Biochemist: The target is mitochondrial frataxin from Nosema, with this sequence: MPPLTKPNFSRMIDKAISLISDKFDPFHGDFSEDSGTLSINLKGIGEYLFNKQPSTLQLWGSSPLTGPCRFDLVEDKWIHSRKKIDLEKYINEEINKINSI

The starting binder is a nanobody: QVQLVETGGGLVQPGGSLRLSCTASGFTFSSYDMNWVRQAPGKGLEWLSGIFNDDNTTYYADSVKGRFTISRDNAKNTLYLQMNSLQPDDTAVYFCARTDYSTTSPIEVYWGQGTQVTVSS

A model of the two together, with the target as the first chain:
């Protein structure tokens, strides 16, 4: 029987998208959101993409500055699969890179 | 010293194919995520494809999905990009990139010198 536990994944994706949107809001980028995909086009920088990956229960991302990334859901937090930092810290590091340009 | 050297670029007709190579030295090649990135004239960087070293998962930008294939040969310290069905807007300098991750420092990217691909109609 397929699990009925995906509501938690969907809720956590919505929280991730809200967090990312809030963090990038001061840059006045061109935002587009569709079905668990968030696109943020920052003039002079490039495009950030974040999308859900239900088959692996992950959030996948793409930075125009640092390339692709994946986040695992661990104890109600999105954790970067390589750096082992949470999503908020990852986004803050990206914003610091943007502000250093 | 980290070195990434791209080869295999050149002039090709629309619909043609090229295979790019990136030879790595100065680090343990198999321990790093590797990527292909291009820069078209007057444009920004476009991250095309990559391989995550932990599970060998690959990704592709929508612009090249189905036409380009990334692969790596750890025994030869070489990353490859097979490019098929090339079109004029694939004209760019193509870079090999190594992505470094650390829990205590920002993500770092090491670049090769690039190889020119020109698709002329």
């Amino acid at each position: 029987m397929p699990p009925l536990t995906k509501p938690n994944f969907s809720r956590m994706i919505d929280k991730a998208i809200s967090l990312i949107s809030d963090k990038f809001d001061p840059f006045h980028g061109d935002f587009s959101e569709d079905s668990g995909t968030l696109s943020i086009n920052l003039k002079g920088i490039g495009e950030y993409l974040f999308n859900k990956q239900p088959s692996t229960l992950q959030l996948w991302g793409s930075s125009p500055l640092t390339g692709p990334c994946r986040f695992d859901l661990v104890e109600d937090k999105w954790i970067h699969s390589r750096k082992k930092i949470d999503l908020e810290k990852y986004i803050n590091e990206e914003i610091n890179k943007i502000n250093s340009i | 010293q980290v070195q990434l050297v791209e080869t295999g670029g050149g002039l090709v007709q629309p619909g043609g194919s090229l295979r790019l190579s990136c030879t790595a030295s100065g680090f343990t090649f198999s321990s790093y995520d590797m990527n292909w990135v291009r820069q078209a004239p007057g444009k920004g960087l476009e991250w095309l494809s990559g391989i995550f070293n932990d599970d060998n998962t690959t990704y592709y930008a929508d612009s090249v999905k189905g036409r380009f294939t990334i692969s790596r040969d750890n025994a030869k310290n070489t990353l490859y990009l097979q490019m098929n069905s090339l079109q004029p807007d694939d004209t760019a300098v193509y870079f090999c990139a190594r992505t470094d991750y650390s829990t205590t420092s920002p993500i770092e990217v090491y670049w090769g010198q690039g190889t020119q691909v020109t698709v002329s109609s």

How does it sit on the target?

Structural biologist: The structures and binding outcomes here are all computed, with no experiments behind them. Numbering runs sequentially along each chain, not by an antibody scheme.

The binder's Asp33 in CDR1 and Asp54 and Asp55 in CDR2 form salt bridges to a patch made of target Arg70 and Arg82. Framework Trp47 lies against the target's Pro64 to Pro68 stretch, while CDR3 gathers around target Lys83 and reaches Lys97.

Biochemist: Binder Asp33 pairs with target Arg82. What does D33T do?

Structural biologist: Predicted binding is far weaker, and the variant has no reliable placement on the target. Threonine is neutral, so losing the salt bridge is the likely cause.

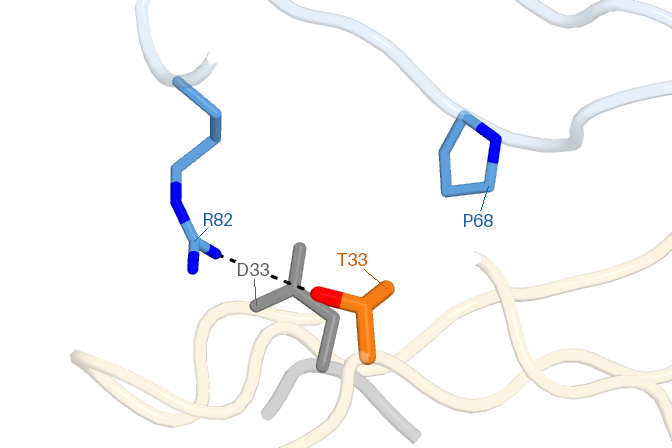
D33T beside target Pro68 and Arg82, with the old side chain gray, the new one orange and target residues blue. Dashes in these pictures mark polar contacts in a single prediction; the text goes by what most predictions agree on, which may be fewer bonds.

Biochemist: In CDR3, the backbone of Ser102 hydrogen-bonds to target Lys83. How about S102W?

Structural biologist: The modelled interface deteriorates sharply. No trustworthy binding arrangement emerges, so I can only suggest that a large side chain disturbs the loop shape presenting that backbone.

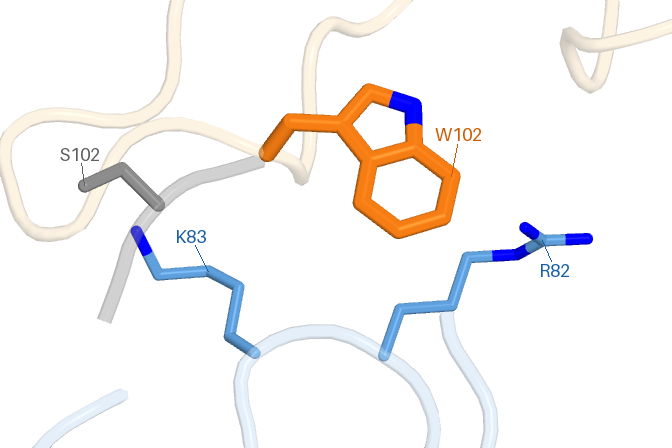
S102W with target Arg82 and Lys83.

Biochemist: Asn53 in CDR2 makes a hydrogen bond to target Arg82. What happens with N53Y?

Structural biologist: The modelled interaction gets stronger, and this variant becomes the parent sequence, the basis for further edits and comparisons. Tyr53 rests against Arg82, while binder Asp54 stops packing there but keeps its salt bridges. An aromatic ring probably suits arginine's flat, charged group better than a small amide does.

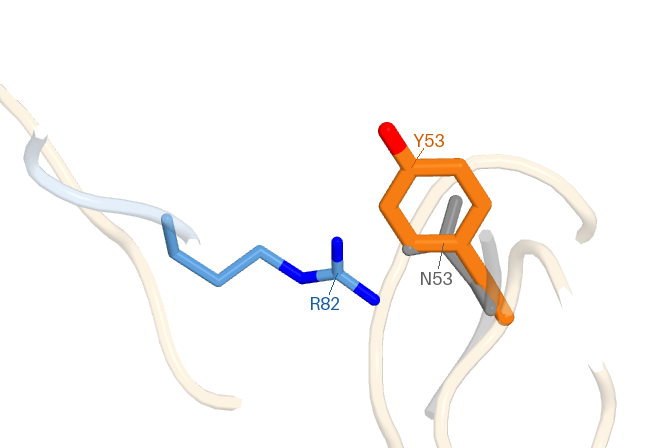
N53Y next to target Arg82.

Biochemist: Ile107 in CDR3 touches target Thr66 and Lys83, and its backbone hydrogen-bonds to Lys97. What about I107Y?

Structural biologist: It is expected to hurt badly, and the binder's position becomes uncertain. The site may be shaped for a compact, branched side chain, which a long aromatic one cannot mimic.

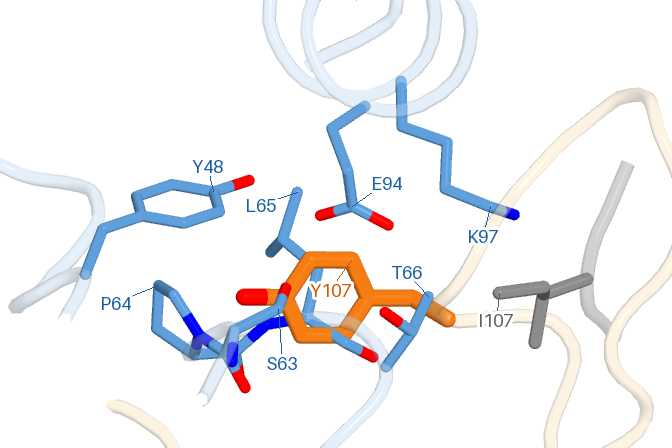
I107Y laid onto the parent sequence's pose, near target residues including Leu65, Thr66 and Lys97.

Biochemist: Binder Asp55 has a salt bridge to target Arg70. How does D55G fare?

Structural biologist: Much worse in predicted binding, with no dependable complex to inspect. Glycine removes the charge and makes the backbone more flexible, and either could unsettle CDR2.

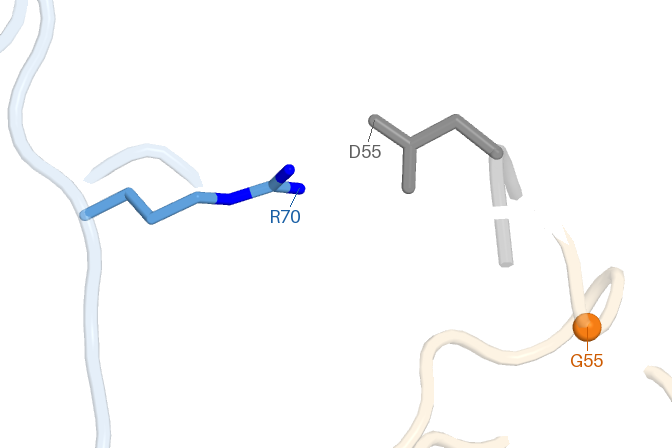
D55G superimposed on the parent sequence's pose, with target Arg70.

Biochemist: Tyr59 in CDR2 currently hydrogen-bonds to target Ser62 and leans on Pro68. And Y59M?

Structural biologist: The modelled interaction gets weaker. Met59 keeps Pro68 and reaches target Trp60, but the Ser62 bond goes. Binder Trp47 loses its hydrogen bond to target Pro64 and its contact with Thr66, though it now touches Ser62. Binder Asn35 and Thr99 also gain contacts, apparently too little to repay those losses.

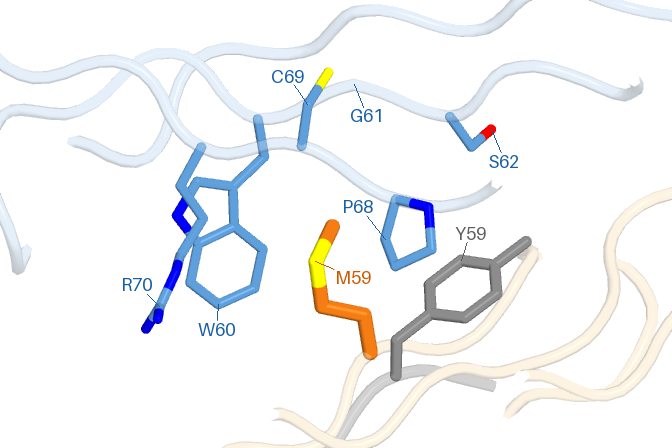
Y59M among target residues including Trp60, Ser62 and Pro68.

Biochemist: Phe52 in CDR2 sits against target Pro68 and Arg70. What does F52W give?

Structural biologist: A large drop in predicted binding, and no convincing docked position. Tryptophan is still aromatic, so the difficulty may be fitting its larger ring into this space.

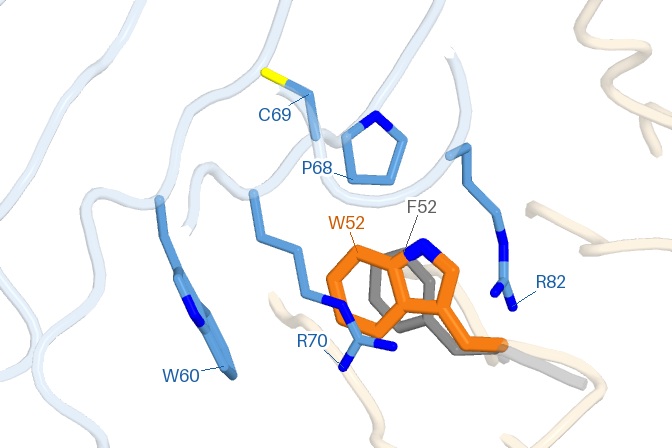
F52W with nearby target residues including Trp60, Pro68 and Arg70.

Biochemist: Back at binder Asp33, the partner of target Arg82, what about D33Y?

Structural biologist: This is expected to hurt greatly, and the new contacts cannot be assigned with confidence. Neither a small nor an aromatic neutral residue replaces aspartate, which points to the charge as important.

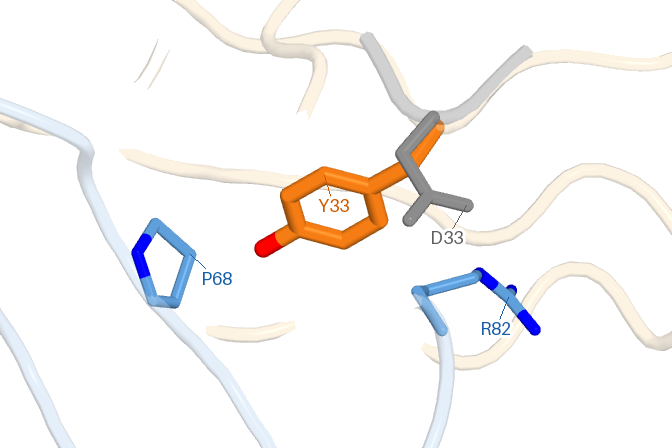
D33Y overlaid on the parent sequence's pose, beside target Pro68 and Arg82.

Biochemist: Thr57 in CDR2 contacts target Trp60. What follows from T57M?

Structural biologist: The modelled interface improves, so the parent sequence now carries N53Y/T57M. Met57 retains Trp60 and also reaches target Thr56. Its longer, flexible, nonpolar side chain probably covers that surface more fully.

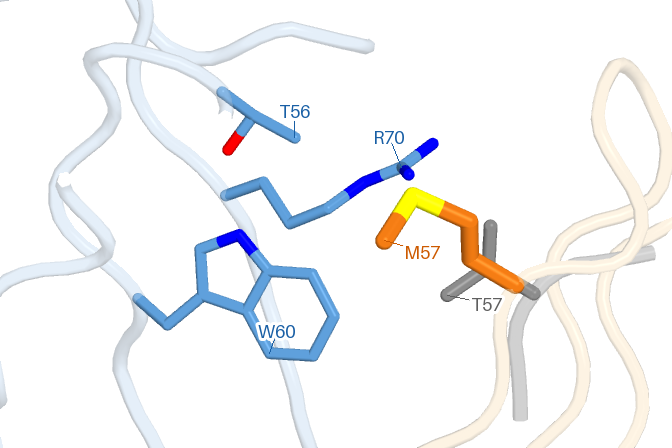
T57M with target Thr56, Trp60 and Arg70.

Biochemist: Binder Ile107 lies against target Thr66 and Lys83, with a backbone bond to Lys97. How does I107L compare?

Structural biologist: Predicted binding is much weaker. Leu107 keeps only Thr66. Binder Trp47 and Thr103 lose their hydrogen bonds to the target backbone, although Thr103 picks up a contact with target Lys84. Together with the tyrosine variant, this suggests that isoleucine's exact shape matters, since leucine merely moves the branch point.

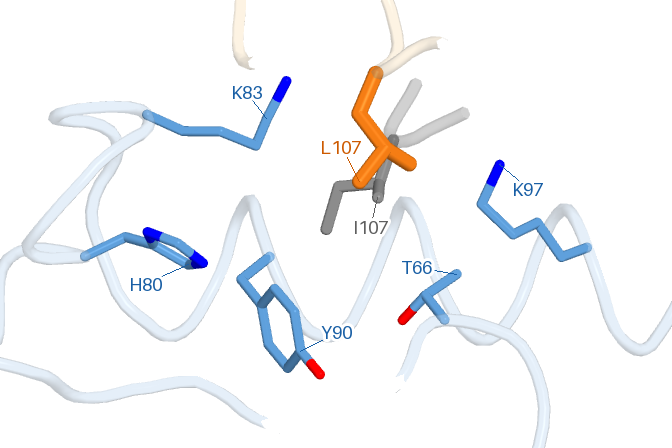
I107L amid target residues including Thr66, Lys83 and Lys97.

Biochemist: Binder Asp54 forms salt bridges with target Arg70 and Arg82. What does D54Y do?

Structural biologist: The modelled interaction gets far weaker, leaving no credible pose. Tyrosine presumably cannot stand in for a negative charge shared between the arginines.

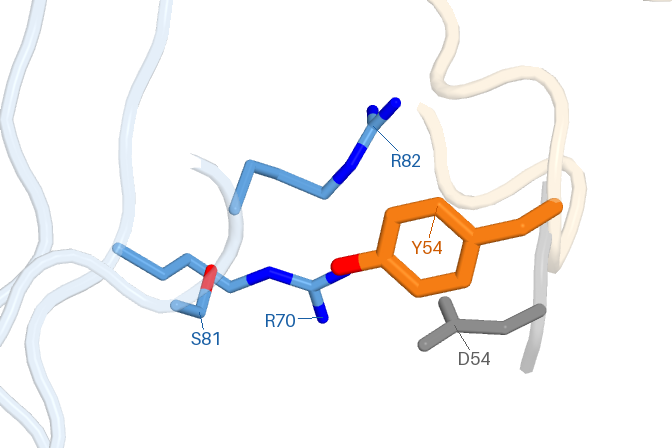
D54Y near target Arg70, Ser81 and Arg82.

Biochemist: Thr103 in CDR3 hydrogen-bonds to the backbone of target Lys83. And T103A?

Structural biologist: Predicted binding is essentially unchanged, and the parent sequence keeps threonine. Ala103 only grazes target Lys83, Ile85, Lys89 and Glu93. The hydroxyl's bond seems to add little, perhaps because water can satisfy the same groups.

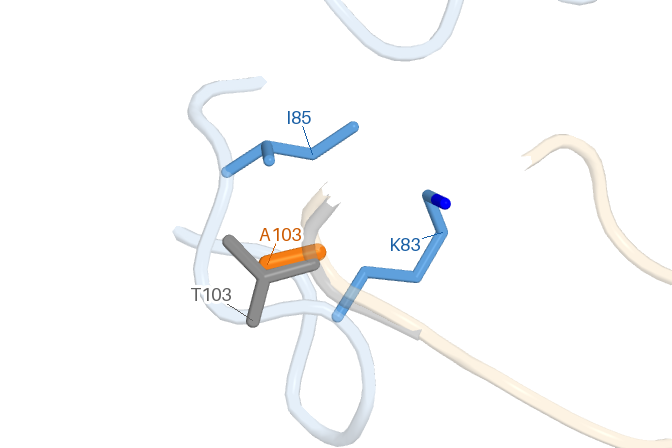
T103A alongside target Lys83 and Ile85.

Biochemist: Binder Met57 spans target Thr56 and Trp60. What happens with M57S?

Structural biologist: The modelled interface deteriorates severely. Ser57 makes a hydrogen bond to target Arg70 but gives up the packing against Thr56 and Trp60. That buried surface is probably worth more than the new polar contact.

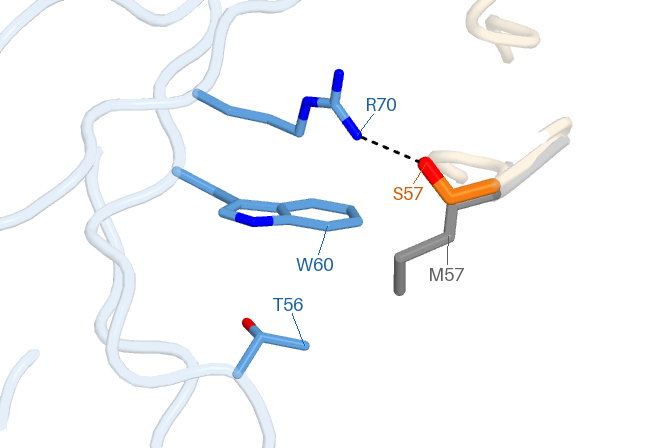
M57S with target Thr56, Trp60 and Arg70.

Biochemist: Binder Ser102 meets target Lys83 through its backbone. What about S102R?

Structural biologist: It is expected to hurt substantially, and the binder cannot be placed reliably. Positive charge may be unwelcome near this basic patch, but neutral tryptophan also fares poorly, so bulk or loop shape is the simpler shared explanation.

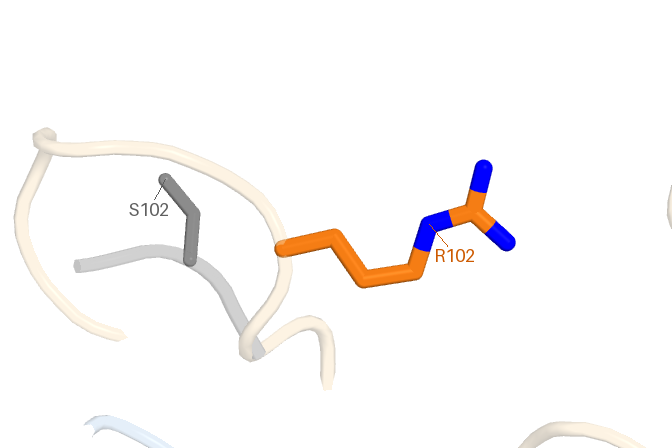
S102R, with no target residue close enough to be drawn.

Biochemist: In the current parent sequence, Phe52 rests on target Trp60 and Arg70. How does F52D turn out?

Structural biologist: Predicted binding falls steeply, with no well-defined complex. An acid near arginine might look attractive, but the ring's packing is lost. Taken with F52W, this suggests a need for a nonpolar side chain of about phenylalanine's size.

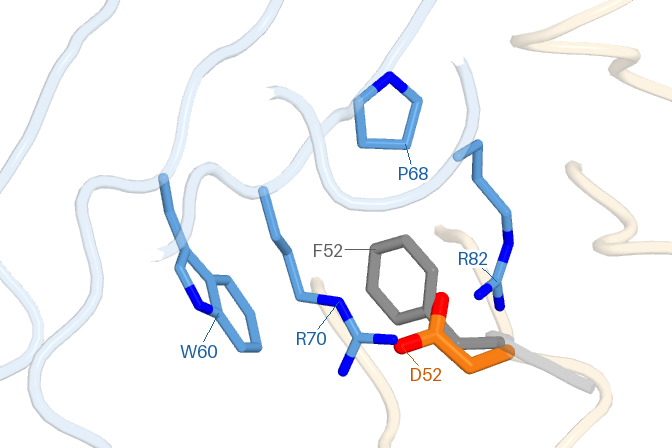
F52D placed on the parent sequence's pose, with target Trp60, Pro68, Arg70 and Arg82.

Biochemist: Asn35 in CDR1 just brushes target Pro68. What does N35L do?

Structural biologist: The modelled interaction gets much weaker. Leu35 packs against Pro68, but binder Trp47 loses target Leu65, and binder Thr103 loses its bond to target Lys83. That bond looks dispensable in T103A, so the contacts do not fully explain so large an effect.

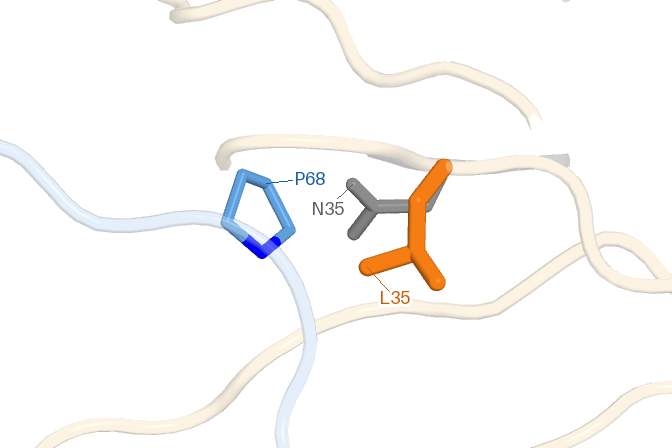
N35L beside target Pro68.

Biochemist: Returning to binder Met57 on target Thr56 and Trp60, what about M57W?

Structural biologist: Predicted binding is weaker. Trp57 touches target Trp60, Pro68 and Arg70 but misses Thr56, and binder Asp54 loses its salt bridge to Arg70. The rigid ring may crowd that arginine, whereas methionine can bend along the surface.

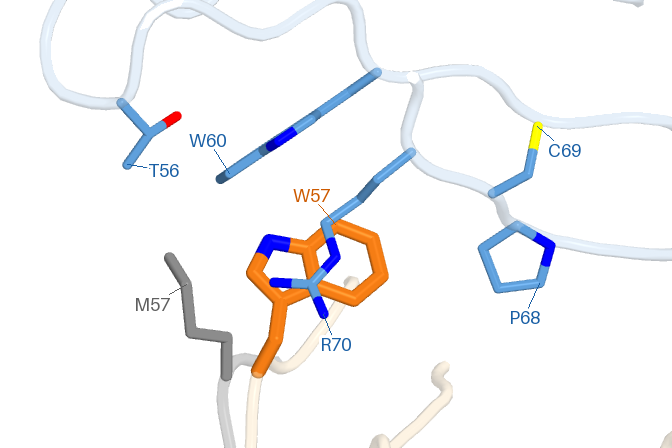
M57W among target residues including Thr56, Trp60, Pro68 and Arg70.

Biochemist: Tyr101 in CDR3 lies across target His80, Arg82 and Lys83. How does Y101D fare?

Structural biologist: The modelled interface deteriorates. Asp101 touches Arg82 and forms a salt bridge with it, but leaves His80 and Lys83. Binder Phe52 and Val109 gain contacts, while binder Trp47 and Tyr59 lose theirs with target Leu65 and Ser62, respectively. Another charge pair probably cannot replace the ring's broad coverage.

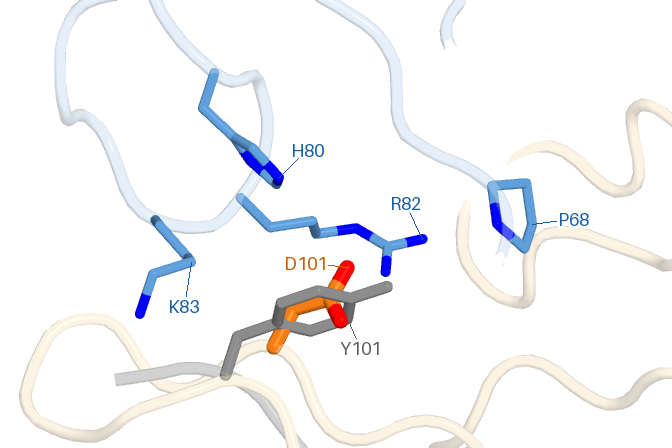
Y101D with target Pro68, His80, Arg82 and Lys83.

Biochemist: Which design comes out best overall?

Structural biologist: N53Y/T57M. Its predicted binding is far stronger than the starting design's, though confidence in the modelled interface is moderate. Its sequence is: QVQLVETGGGLVQPGGSLRLSCTASGFTFSSYDMNWVRQAPGKGLEWLSGIFYDDNMTYYADSVKGRFTISRDNAKNTLYLQMNSLQPDDTAVYFCARTDYSTTSPIEVYWGQGTQVTVSS

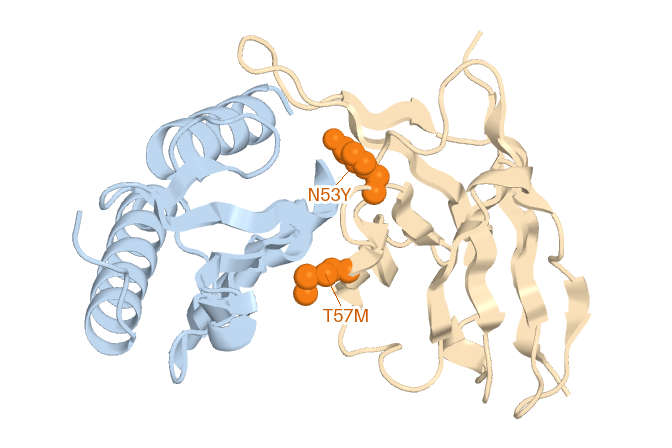
The whole final complex, with the target pale blue, the binder pale orange and the N53Y/T57M side chains as orange spheres.

Biochemist: So what does this target want from a binder?

Structural biologist: The predictions favor aspartates at binder positions 33, 54 and 55, facing the patch formed by target Arg70 and Arg82. Around them they favor well-fitted aromatic rings: Phe52 against target Trp60 and Arg70, Tyr53 on Arg82, Tyr59 at Ser62 and Pro68, and Tyr101 across His80, Arg82 and Lys83. Binder position 57 does best with flexible, nonpolar methionine over target Thr56 and Trp60, while CDR3 does best with small Ser102 and the particular branching of Ile107. Binder Trp47 makes broad contact, but no variant tests it directly, and position 103 tolerates alanine.

The predictions argue against removing those acids, swapping the rings at 52 or 101 for extra acids, adding bulk at 52, 102 or 107, and putting leucine at 35 or 107. At 57, both a short polar residue and a large ring are disfavored. A new contact is expected to help mainly when the surrounding salt bridges and fit survive.